Student: The target is a DUF3237 domain-containing protein from the Patescibacteria group, possibly just one domain of it. The site is a mostly helical surface bordered by loop and strand residues.

Target sequence: MTEETDKLLTKGLQEGFAGRSVIQNVERGGFTIKSSHFKDGDGNVYHDEWSADRAGGGQEIVKVGETSSTRVYAGGTISPGKLKLLGISEGDVMIFLKKQITENKGKIRLHTNFEPEPEGDWQYSYRILDTDKEIPLTVGKELIKYKGKLVFVHDFIISPID

Starting minibinder: MDPVQQAFYEVMKEMVEKLADKMEPEDLMIAAFILQYGDPTPIQIKWFAKILDKVEPGAGKEFLKLAEERLKELEAKQ

Here is the predicted structure of the unmutated complex.
Amino acid sequence: MTEETDKLLTKGLQEGFAGRSVIQNVERGGFTIKSSHFKDGDGNVYHDEWSADRAGGGQEIVKVGETSSTRVYAGGTISPGKLKLLGISEGDVMIFLKKQITENKGKIRLHTNFEPEPEGDWQYSYRILDTDKEIPLTVGKELIKYKGKLVFVHDFIISPID
Amino acid sequence: MDPVQQAFYEVMKEMVEKLADKMEPEDLMIAAFILQYGDPTPIQIKWFAKILDKVEPGAGKEFLKLAEERLKELEAKQ
């Protein structure tokens, strides 16, 4: 993965899911899914499509010149009933996630660990589970804990598109 | 919407309208997400107050005071 690819994955995430870009409903094979799209000043493209509010999965695709890459993901929050027992909502978890994405540009969902100090009762972590230099791949896991209990997981795979 | 949530939501909206031009873009986006959910929780209220303190020291405390006053007004109308 190139530095330009990593920058575009970061910027597209911040403009799309965590930002002000219009999130659209799109039709794919008879399903309504969500979409976010961003094009930078150099004509590079970021596109994200996902099927989930609380849990599910999606795929981010970036194109920098002739090089394309994907970051696929799946996961979400624990069940609403379990969140209620902890005294929090899905909204609490998702807003905390958006805070981490917004505040920690270039540090999450990429190729290195990121485990900041807890913010009160909330703890974010992103850990690399596996890499492959020949394909190449990065496999990462993102966790959110509230009062030491797991409330959110996303698994990521970053891969070239060839 | 219960009166507590209504009071905080209304004052949050007023504070964003008043202070948006002074907020960092990232903080404004977080504040907007809280308002989009429309049902502020105690955790979200704390986060919002911290965003305001970054804009002006003491603004978070002023927000909480105004929301408590708004709650009393709403409860007096019941």
């Amino acid at each position: 993965m190139t530095e330009e690819t990593d920058k575009l994955l970061t910027k597209g995430l911040q403009e799309g899911f965590a930002g002000r870009s219009v999130i659209q409903n799109v039709e794919r094979g008879g399903f309504t899914i969500k979409s976010s799209h961003f094009k930078d000043g150099d004509g590079n493209v970021y596109h994200d499509e996902w099927s989930a509010d609380r849990a599910g999965g999606g795929q981010e695709i970036v194109k920098v010149g002739e090089t394309s890459s994907t970051r696929v993901y799946a996961g979400g929050t624990i069940s609403p009933g379990k969140l209620k027992l902890l005294g929090i909502s899905e909204g609490d978890v998702m807003i905390f996630l958006k805070k981490q994405i917004t505040e920690n540009k270039g540090k999450i969902r990429l190729h290195t660990n990121f485990e900041p100090e807890p913010e009160g009762d909330w703890q974010y972590s992103y850990r690399i589970l596996d890499t492959d230099k020949e394909i190449p791949l990065t496999v990462g896991k993102e966790l959110i804990k509230y009062k030491g209990k797991l409330v959110f997981v996303h698994d990521f795979i970053i891969s070239p598109i060839d | 919407m219960d009166p507590v949530q209504q009071a905080f939501y209304e004052v949050m909206k007023e504070m964003v309208e008043k202070l948006a031009d002074k907020m960092e873009p990232e903080d404004l986006m977080i504040a907007a997400f809280i308002l989009q959910y429309g049902d502020p929780t105690p955790i979200q209220i704390k986060w919002f107050a911290k965003i305001l303190d970054k804009v002006e020291p003491g603004a978070g405390k002023e927000f909480l005071k105004l929301a408590e006053e708004r709650l009393k007004e709403l409860e007096a109308k019941q």

How do the two meet?

Tutor: The binder's second and third helices, and the loop between them, lie against the target helix that includes D92, I95 and T102. All structures and outcomes here are computed, and none is measured. Each trial is compared with the parent sequence, the best design so far.

Student: Binder M29, in helix 2, just grazes target A18 and G19. What would you expect M29Q to do to the strength of binding?

Tutor: Probably strengthen it. Q29 hydrogen-bonds to the backbone of target A18 and rests against T102. Its amide likely satisfies a backbone group that methionine cannot. M29Q joins the parent sequence.

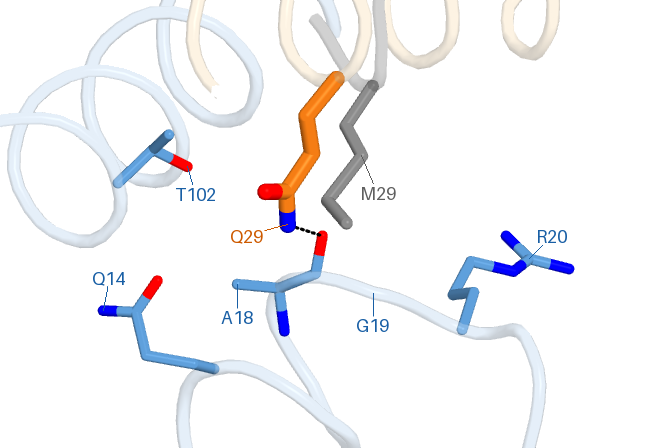
M29Q near target A18, G19 and T102, with the old side chain gray, the new one orange and target residues blue. In every panel, a dashed line is a polar contact in that particular model; the discussion ignores those that don't recur across predictions.

Student: Binder Q36 in helix 2 touches target R20, and binder I43 in helix 3 touches target D92, W122 and Y146. Is Q36T/I43E likely to make the binder stickier?

Tutor: No, likely far less sticky, with no reliable bound arrangement, so both edits are dropped. Glutamate may be unwelcome beside an aspartate and aromatic rings, and threonine may suit the helix poorly, but the effects cannot be separated.

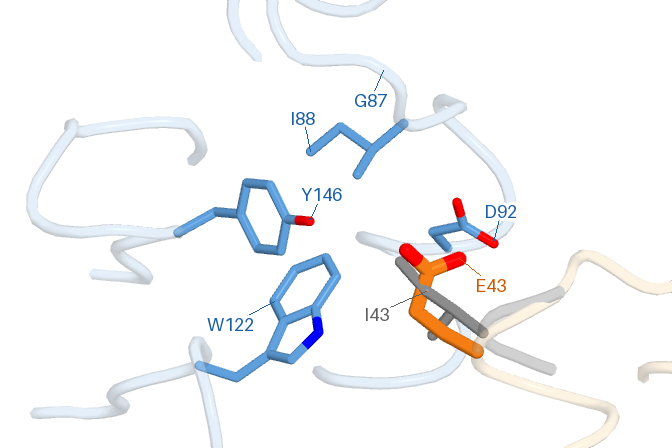
I43E laid onto the earlier design's pose, near target I88, D92, W122 and Y146.

Student: In helix 2, binder E26 touches target T102 and forms a salt bridge with K105, while binder I34 touches target I95. Could E26R/I34S give a tighter hold?

Tutor: No, a much looser hold is predicted, and the model cannot place the binder with confidence. Arginine would face a like charge, and serine would give up hydrophobic contact. Either could be responsible, and neither is kept.

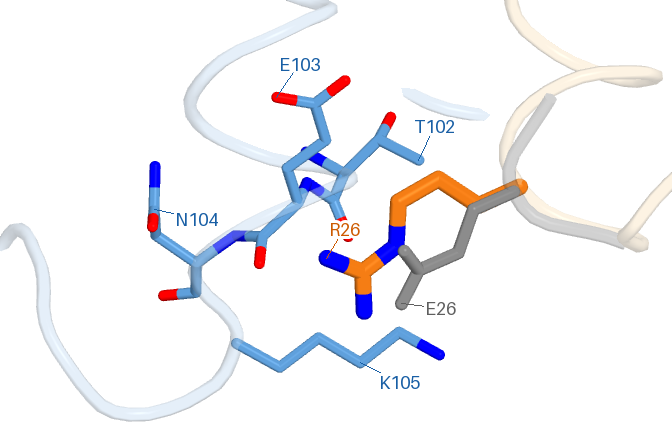
E26R laid onto the earlier design's pose, near target T102, E103 and K105.

Student: So if I introduce E26D alone, at that same contact with target T102 and K105, does binding go down?

Tutor: No, predicted binding goes up. D26 retains both the packing and the salt bridge, so the contacts do not explain the gain, though the shorter side chain may be easier to hold in place. E26D is carried forward.

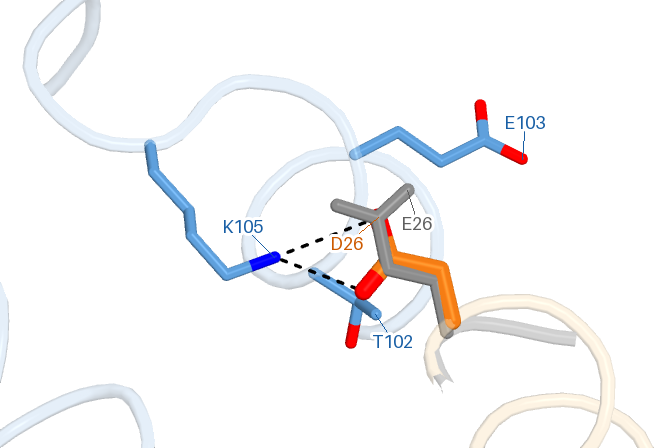
E26D near target T102, E103 and K105.

Student: Binder D39, in the loop between helices 2 and 3, has no steady partner on the target. What do you expect from D39E?

Tutor: Probably no real change in binding. E39 keeps the charge and finds no lasting partner either, so the parent sequence keeps D39.

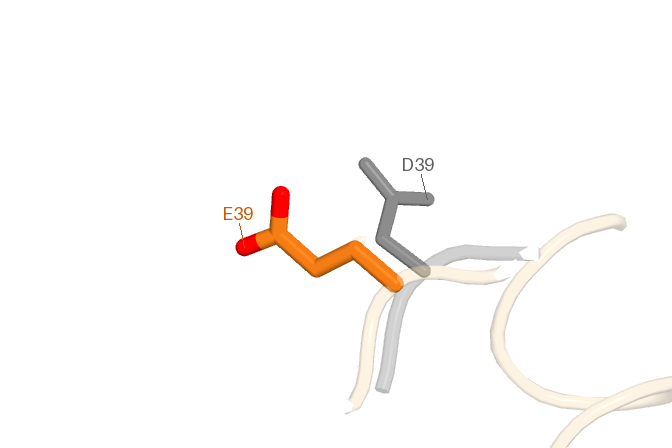
D39E, with no target residue close enough to be drawn.

Student: Neither binder A32 in helix 2 nor L64 in helix 4 touches the target consistently. Is A32G/L64I likely to make the binder stickier?

Tutor: Yes, likely stickier, and both edits stay. Neither new residue makes steady contact, so the interface offers no explanation. The binder's own packing may shift, but neither edit can be credited alone.

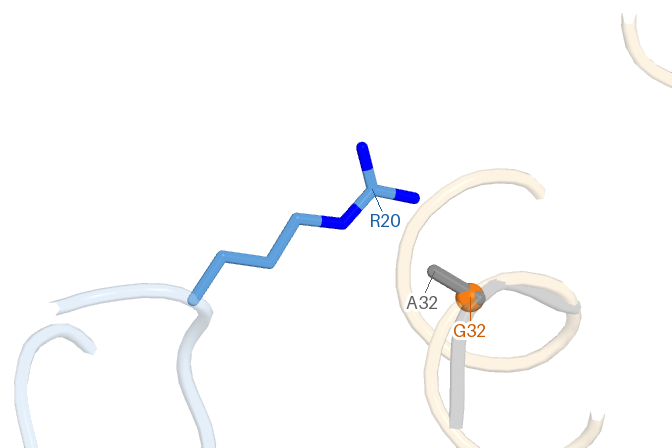
A32G near target R20.

Student: Binder D39 still lacks a steady contact. Could D39E give this updated parent sequence a tighter hold?

Tutor: No, the predicted hold stays similar. The longer side chain again engages nothing consistently, and D39 remains.

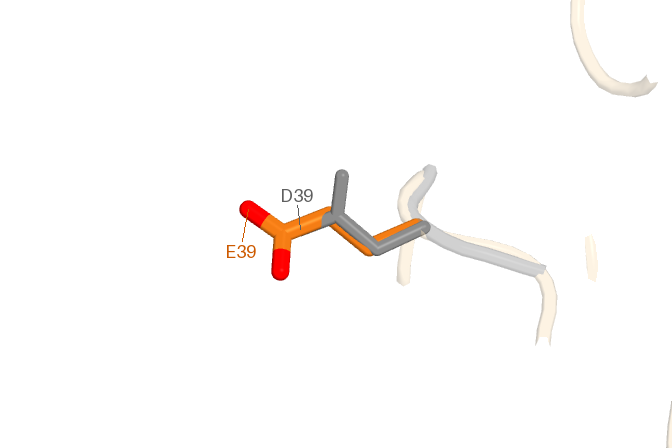
D39E in the updated binder, with no target residue close enough to be drawn.

Student: Binder Q44, in helix 3, hydrogen-bonds to target D92 and leans on I95. If I introduce Q44L, does binding go down?

Tutor: Yes, it drops in the prediction, so Q44 stays. Leucine still touches target I95 but cannot hydrogen-bond to D92. Binder Y37 gains a bond to the backbone of target G91, yet both it and binder I34 lose contact with target I95. The lost bond and packing probably outweigh that gain.

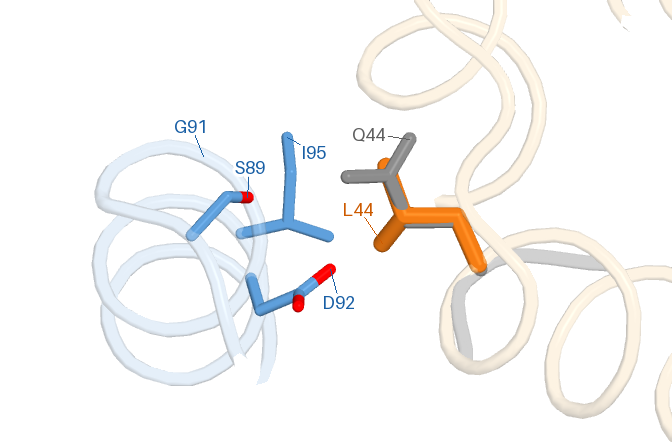
Q44L near target G91, D92 and I95.

Student: What would you expect Q44H to do to binding, at the same contact with target D92 and I95?

Tutor: Probably weaken it greatly, and the edit is discarded. H44 preserves both contacts, while binder I43 loses touch with target Y146. That hardly explains so large a fall. A hydrogen bond alone seems insufficient, and glutamine's flexible shape may fit better than a rigid ring.

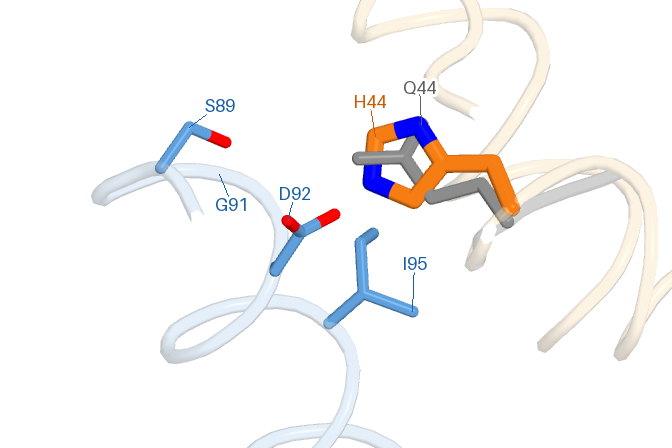
Q44H near target G91, D92 and I95.

Student: Binder P40 in the loop and K46 in helix 3 make no lasting target contact. Is P40A/K46E likely to make the binder stickier?

Tutor: Yes, likely stickier, and the pair enters the parent sequence. Neither new residue touches the target steadily, but binder Y37 now packs against and hydrogen-bonds to target K98, and binder W47 gains contact with target D92. A freer loop or altered charge may help these neighbors settle, though the two edits are not tested apart.

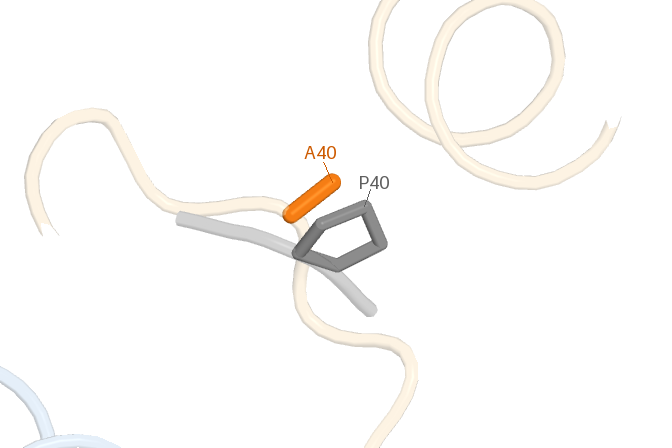
P40A, with no target residue close enough to be drawn.

Student: Binder D26 touches target T102 and pairs with K105. Binder Q29 hydrogen-bonds to target T102 and the A18 backbone. Could D26Q/Q29E give a tighter hold?

Tutor: No, a looser hold is expected, so neither is kept. Q26 trades the salt bridge for a bond to the backbone of target T102. E29 still touches that threonine but loses both hydrogen bonds, and binder Y37 loses its bond to target K98. Glutamate lacks the amide's hydrogen donor, which may matter, but either edit could contribute.

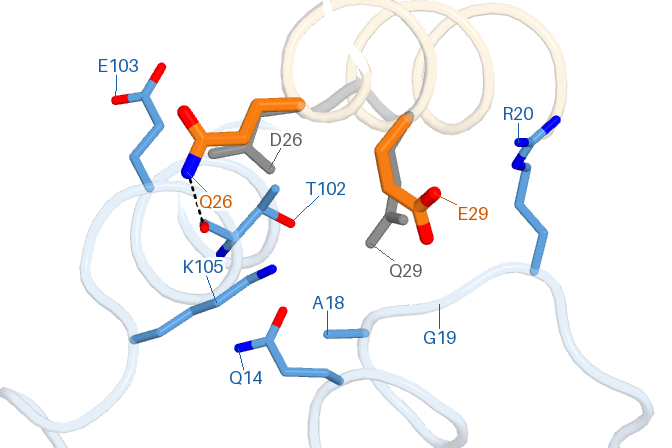
D26Q and Q29E near target A18, T102 and K105.

Student: Binder I43 lies against target D92, W122 and Y146, and binder Q44 against target D92 and I95. If I introduce I43W/Q44Y, does binding go down?

Tutor: Yes, predicted binding drops sharply, and no dependable complex emerges. Adjacent large rings probably crowd this part of the site, and glutamine's fit is lost as well. The parent sequence is unchanged.

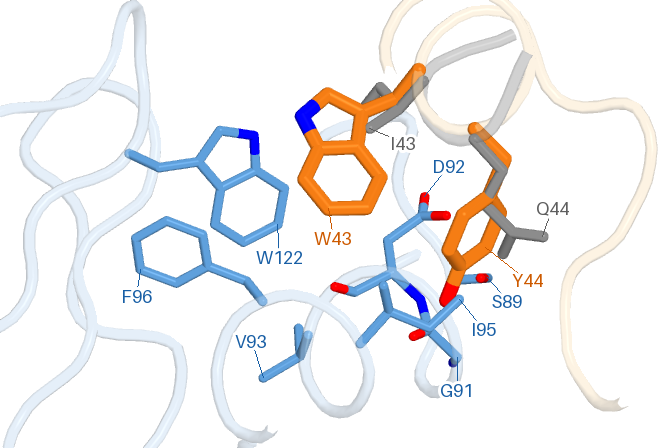
I43W and Q44Y laid onto the earlier design's pose, near target D92, I95, F96 and W122.

Student: Binder D39 now brushes target S89 and G91. What should D39L do to the strength of binding?

Tutor: Probably weaken it, so D39 stays. Leucine only skims target S89, and binder Y37 loses its packing and hydrogen bond with target K98. A hydrophobic side chain seems to gain little at this polar edge and may unsettle the loop.

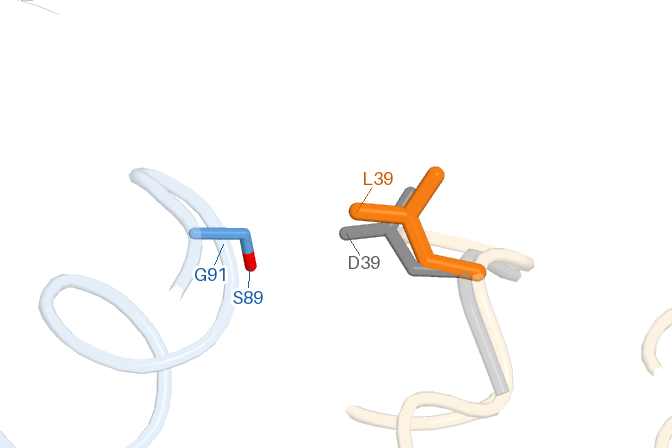
D39L near target S89 and G91.

Student: Is I43A likely to make the binder stickier, given that binder I43 sits against target D92, W122 and Y146?

Tutor: No, binding is likely about unchanged, and I43 is retained. Alanine makes only faint contact with target D92 and W122. Isoleucine's packing apparently contributes less than its many neighbors suggest.

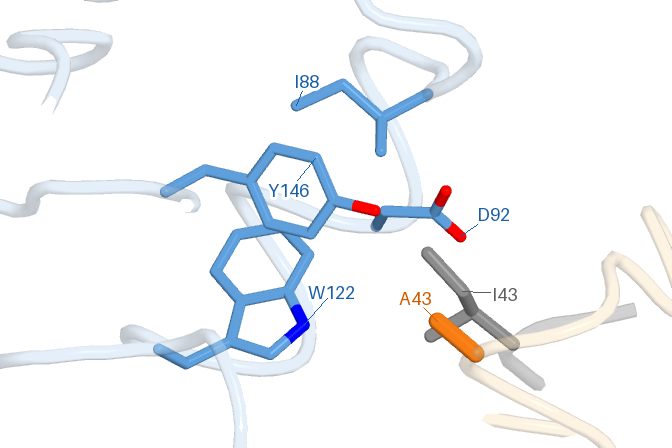
I43A near target I88, D92, W122 and Y146.

Student: Binder D26 still contacts target T102 and K105, and binder D39 still brushes target S89 and G91. Could D26N/D39E give a tighter hold?

Tutor: Yes, a tighter hold is predicted, and both are carried forward. N26 stays against target T102 without the salt bridge, and binder Q29 loses its bond to that threonine. E39 hydrogen-bonds to target S89, despite nearing the like charge of D92. That bond may help, but D39E alone made little difference in earlier parent sequences, so the credit stays with the pair.

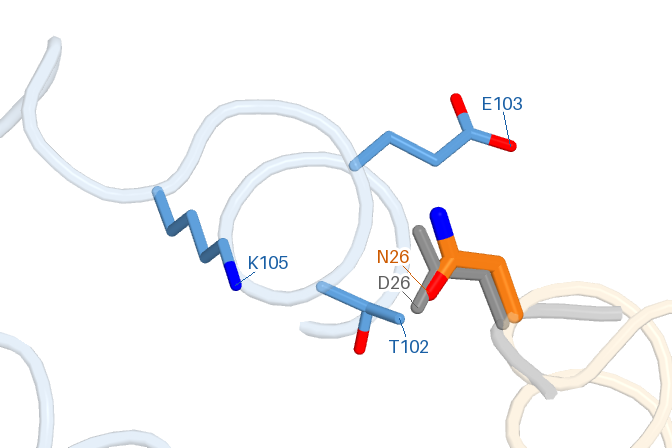
D26N near target T102, E103 and K105.

Student: Binder Q36 now makes only glancing contact with target K98. If I introduce Q36V, does binding go down?

Tutor: Yes, it drops steeply in the prediction, so Q36 stays. V36 has no steady target contact. Binder I30 gains contact with target T102, but binder Y37 comes away from target G91, M94 and I95. Valine, like the threonine tried earlier, branches close to the backbone, which may disturb the helix that positions the tyrosine.

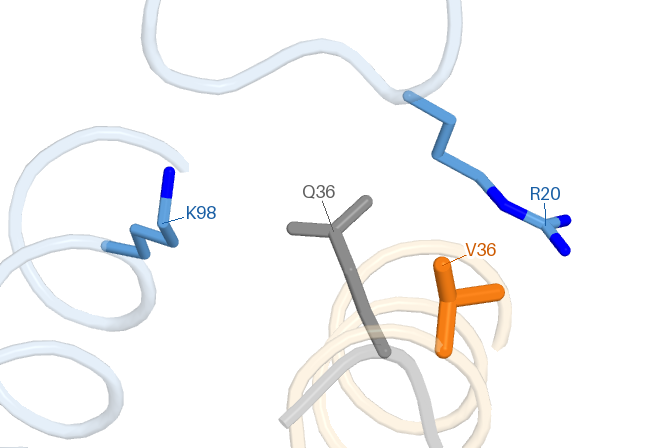
Q36V near target R20 and K98.

Student: Binder N26 rests on target T102, and binder T41, in the loop, touches and hydrogen-bonds to target D92. What would you expect N26T/T41I to do to binding?

Tutor: Probably weaken it severely, with no trustworthy placement of the binder. Both edits are dropped. Isoleucine lacks the hydroxyl that serves target D92, a plausible cause, though N26T may share the blame.

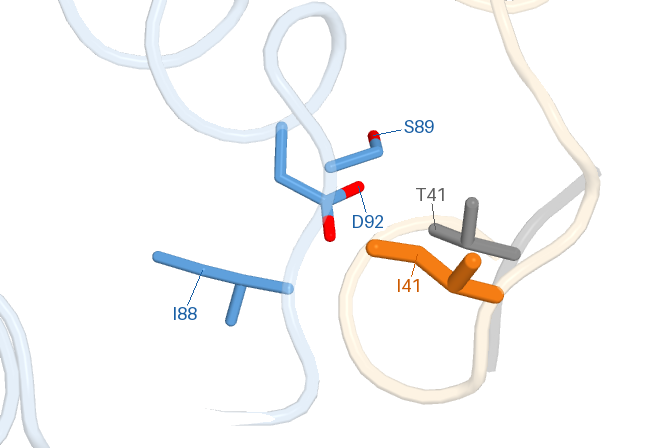
T41I laid onto the earlier design's pose, near target I88, S89 and D92.

Student: Binder E39 hydrogen-bonds to target S89 and lies near D92. Is E39L likely to make the binder stickier?

Tutor: No, likely far less sticky, so E39 remains. Leucine removes the like-charge pairing but loses the hydrogen bond, merely grazing target S89. Together with D39L, this suggests that the position prefers a polar side chain.

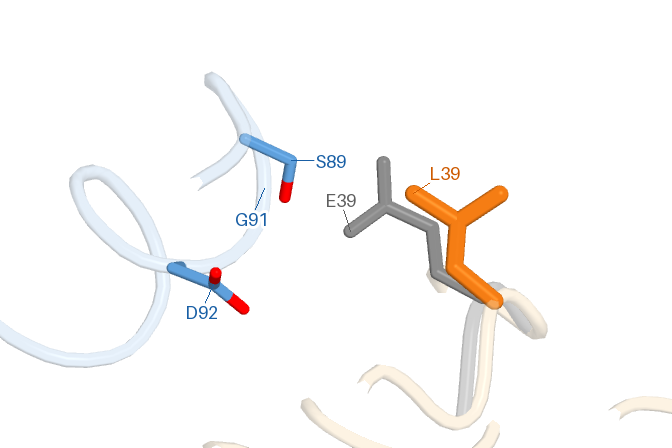
E39L near target S89, G91 and D92.

Student: Which design comes out best overall?

Tutor: The one carrying E26N/M29Q/A32G/D39E/P40A/K46E/L64I relative to the start. It is predicted to bind far better, with a confidently modelled interface.

Final sequence: MDPVQQAFYEVMKEMVEKLADKMEPNDLQIAGFILQYGEATPIQIEWFAKILDKVEPGAGKEFIKLAEERLKELEAKQ

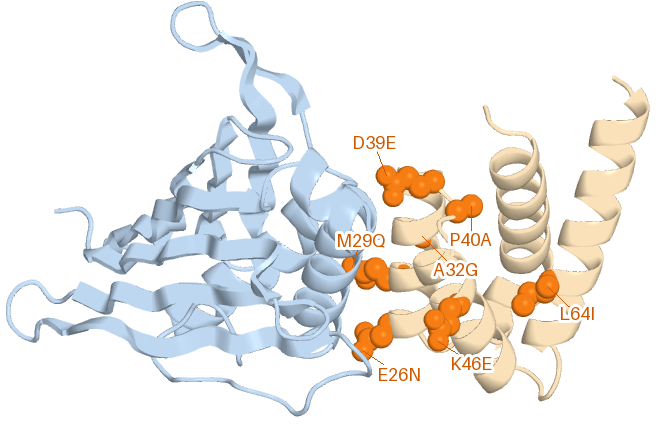
The final complex, with the target pale blue, the binder pale orange and side chains that differ from the start as orange spheres.

Student: What does this target want from a binder?

Tutor: The predictions favor a hydrophobic center with well-fitted polar partners around it. Binder I34, Y37 and W47 cover target I95, with F33 and I30 against target K98 and K99, although none of these is varied alone. Target D92 takes hydrogen bonds from binder T41 and Q44, and glutamine outperforms both leucine and histidine at 44.

At the edges, the predictions favor glutamine at binder 29 for the backbone of target A18, an acidic residue at 39 near target S89, and a short polar residue at 26, where the salt bridge appears dispensable. Binder 43 tolerates alanine as well as isoleucine.

They disfavor leucine at 39 and valine at 36, where even a marginal contact position seems to support Y37. Glutamate at 43, large rings at 43 and 44, and loss of the polar T41 or hydrophobic I34 also look risky, though that evidence comes from paired edits.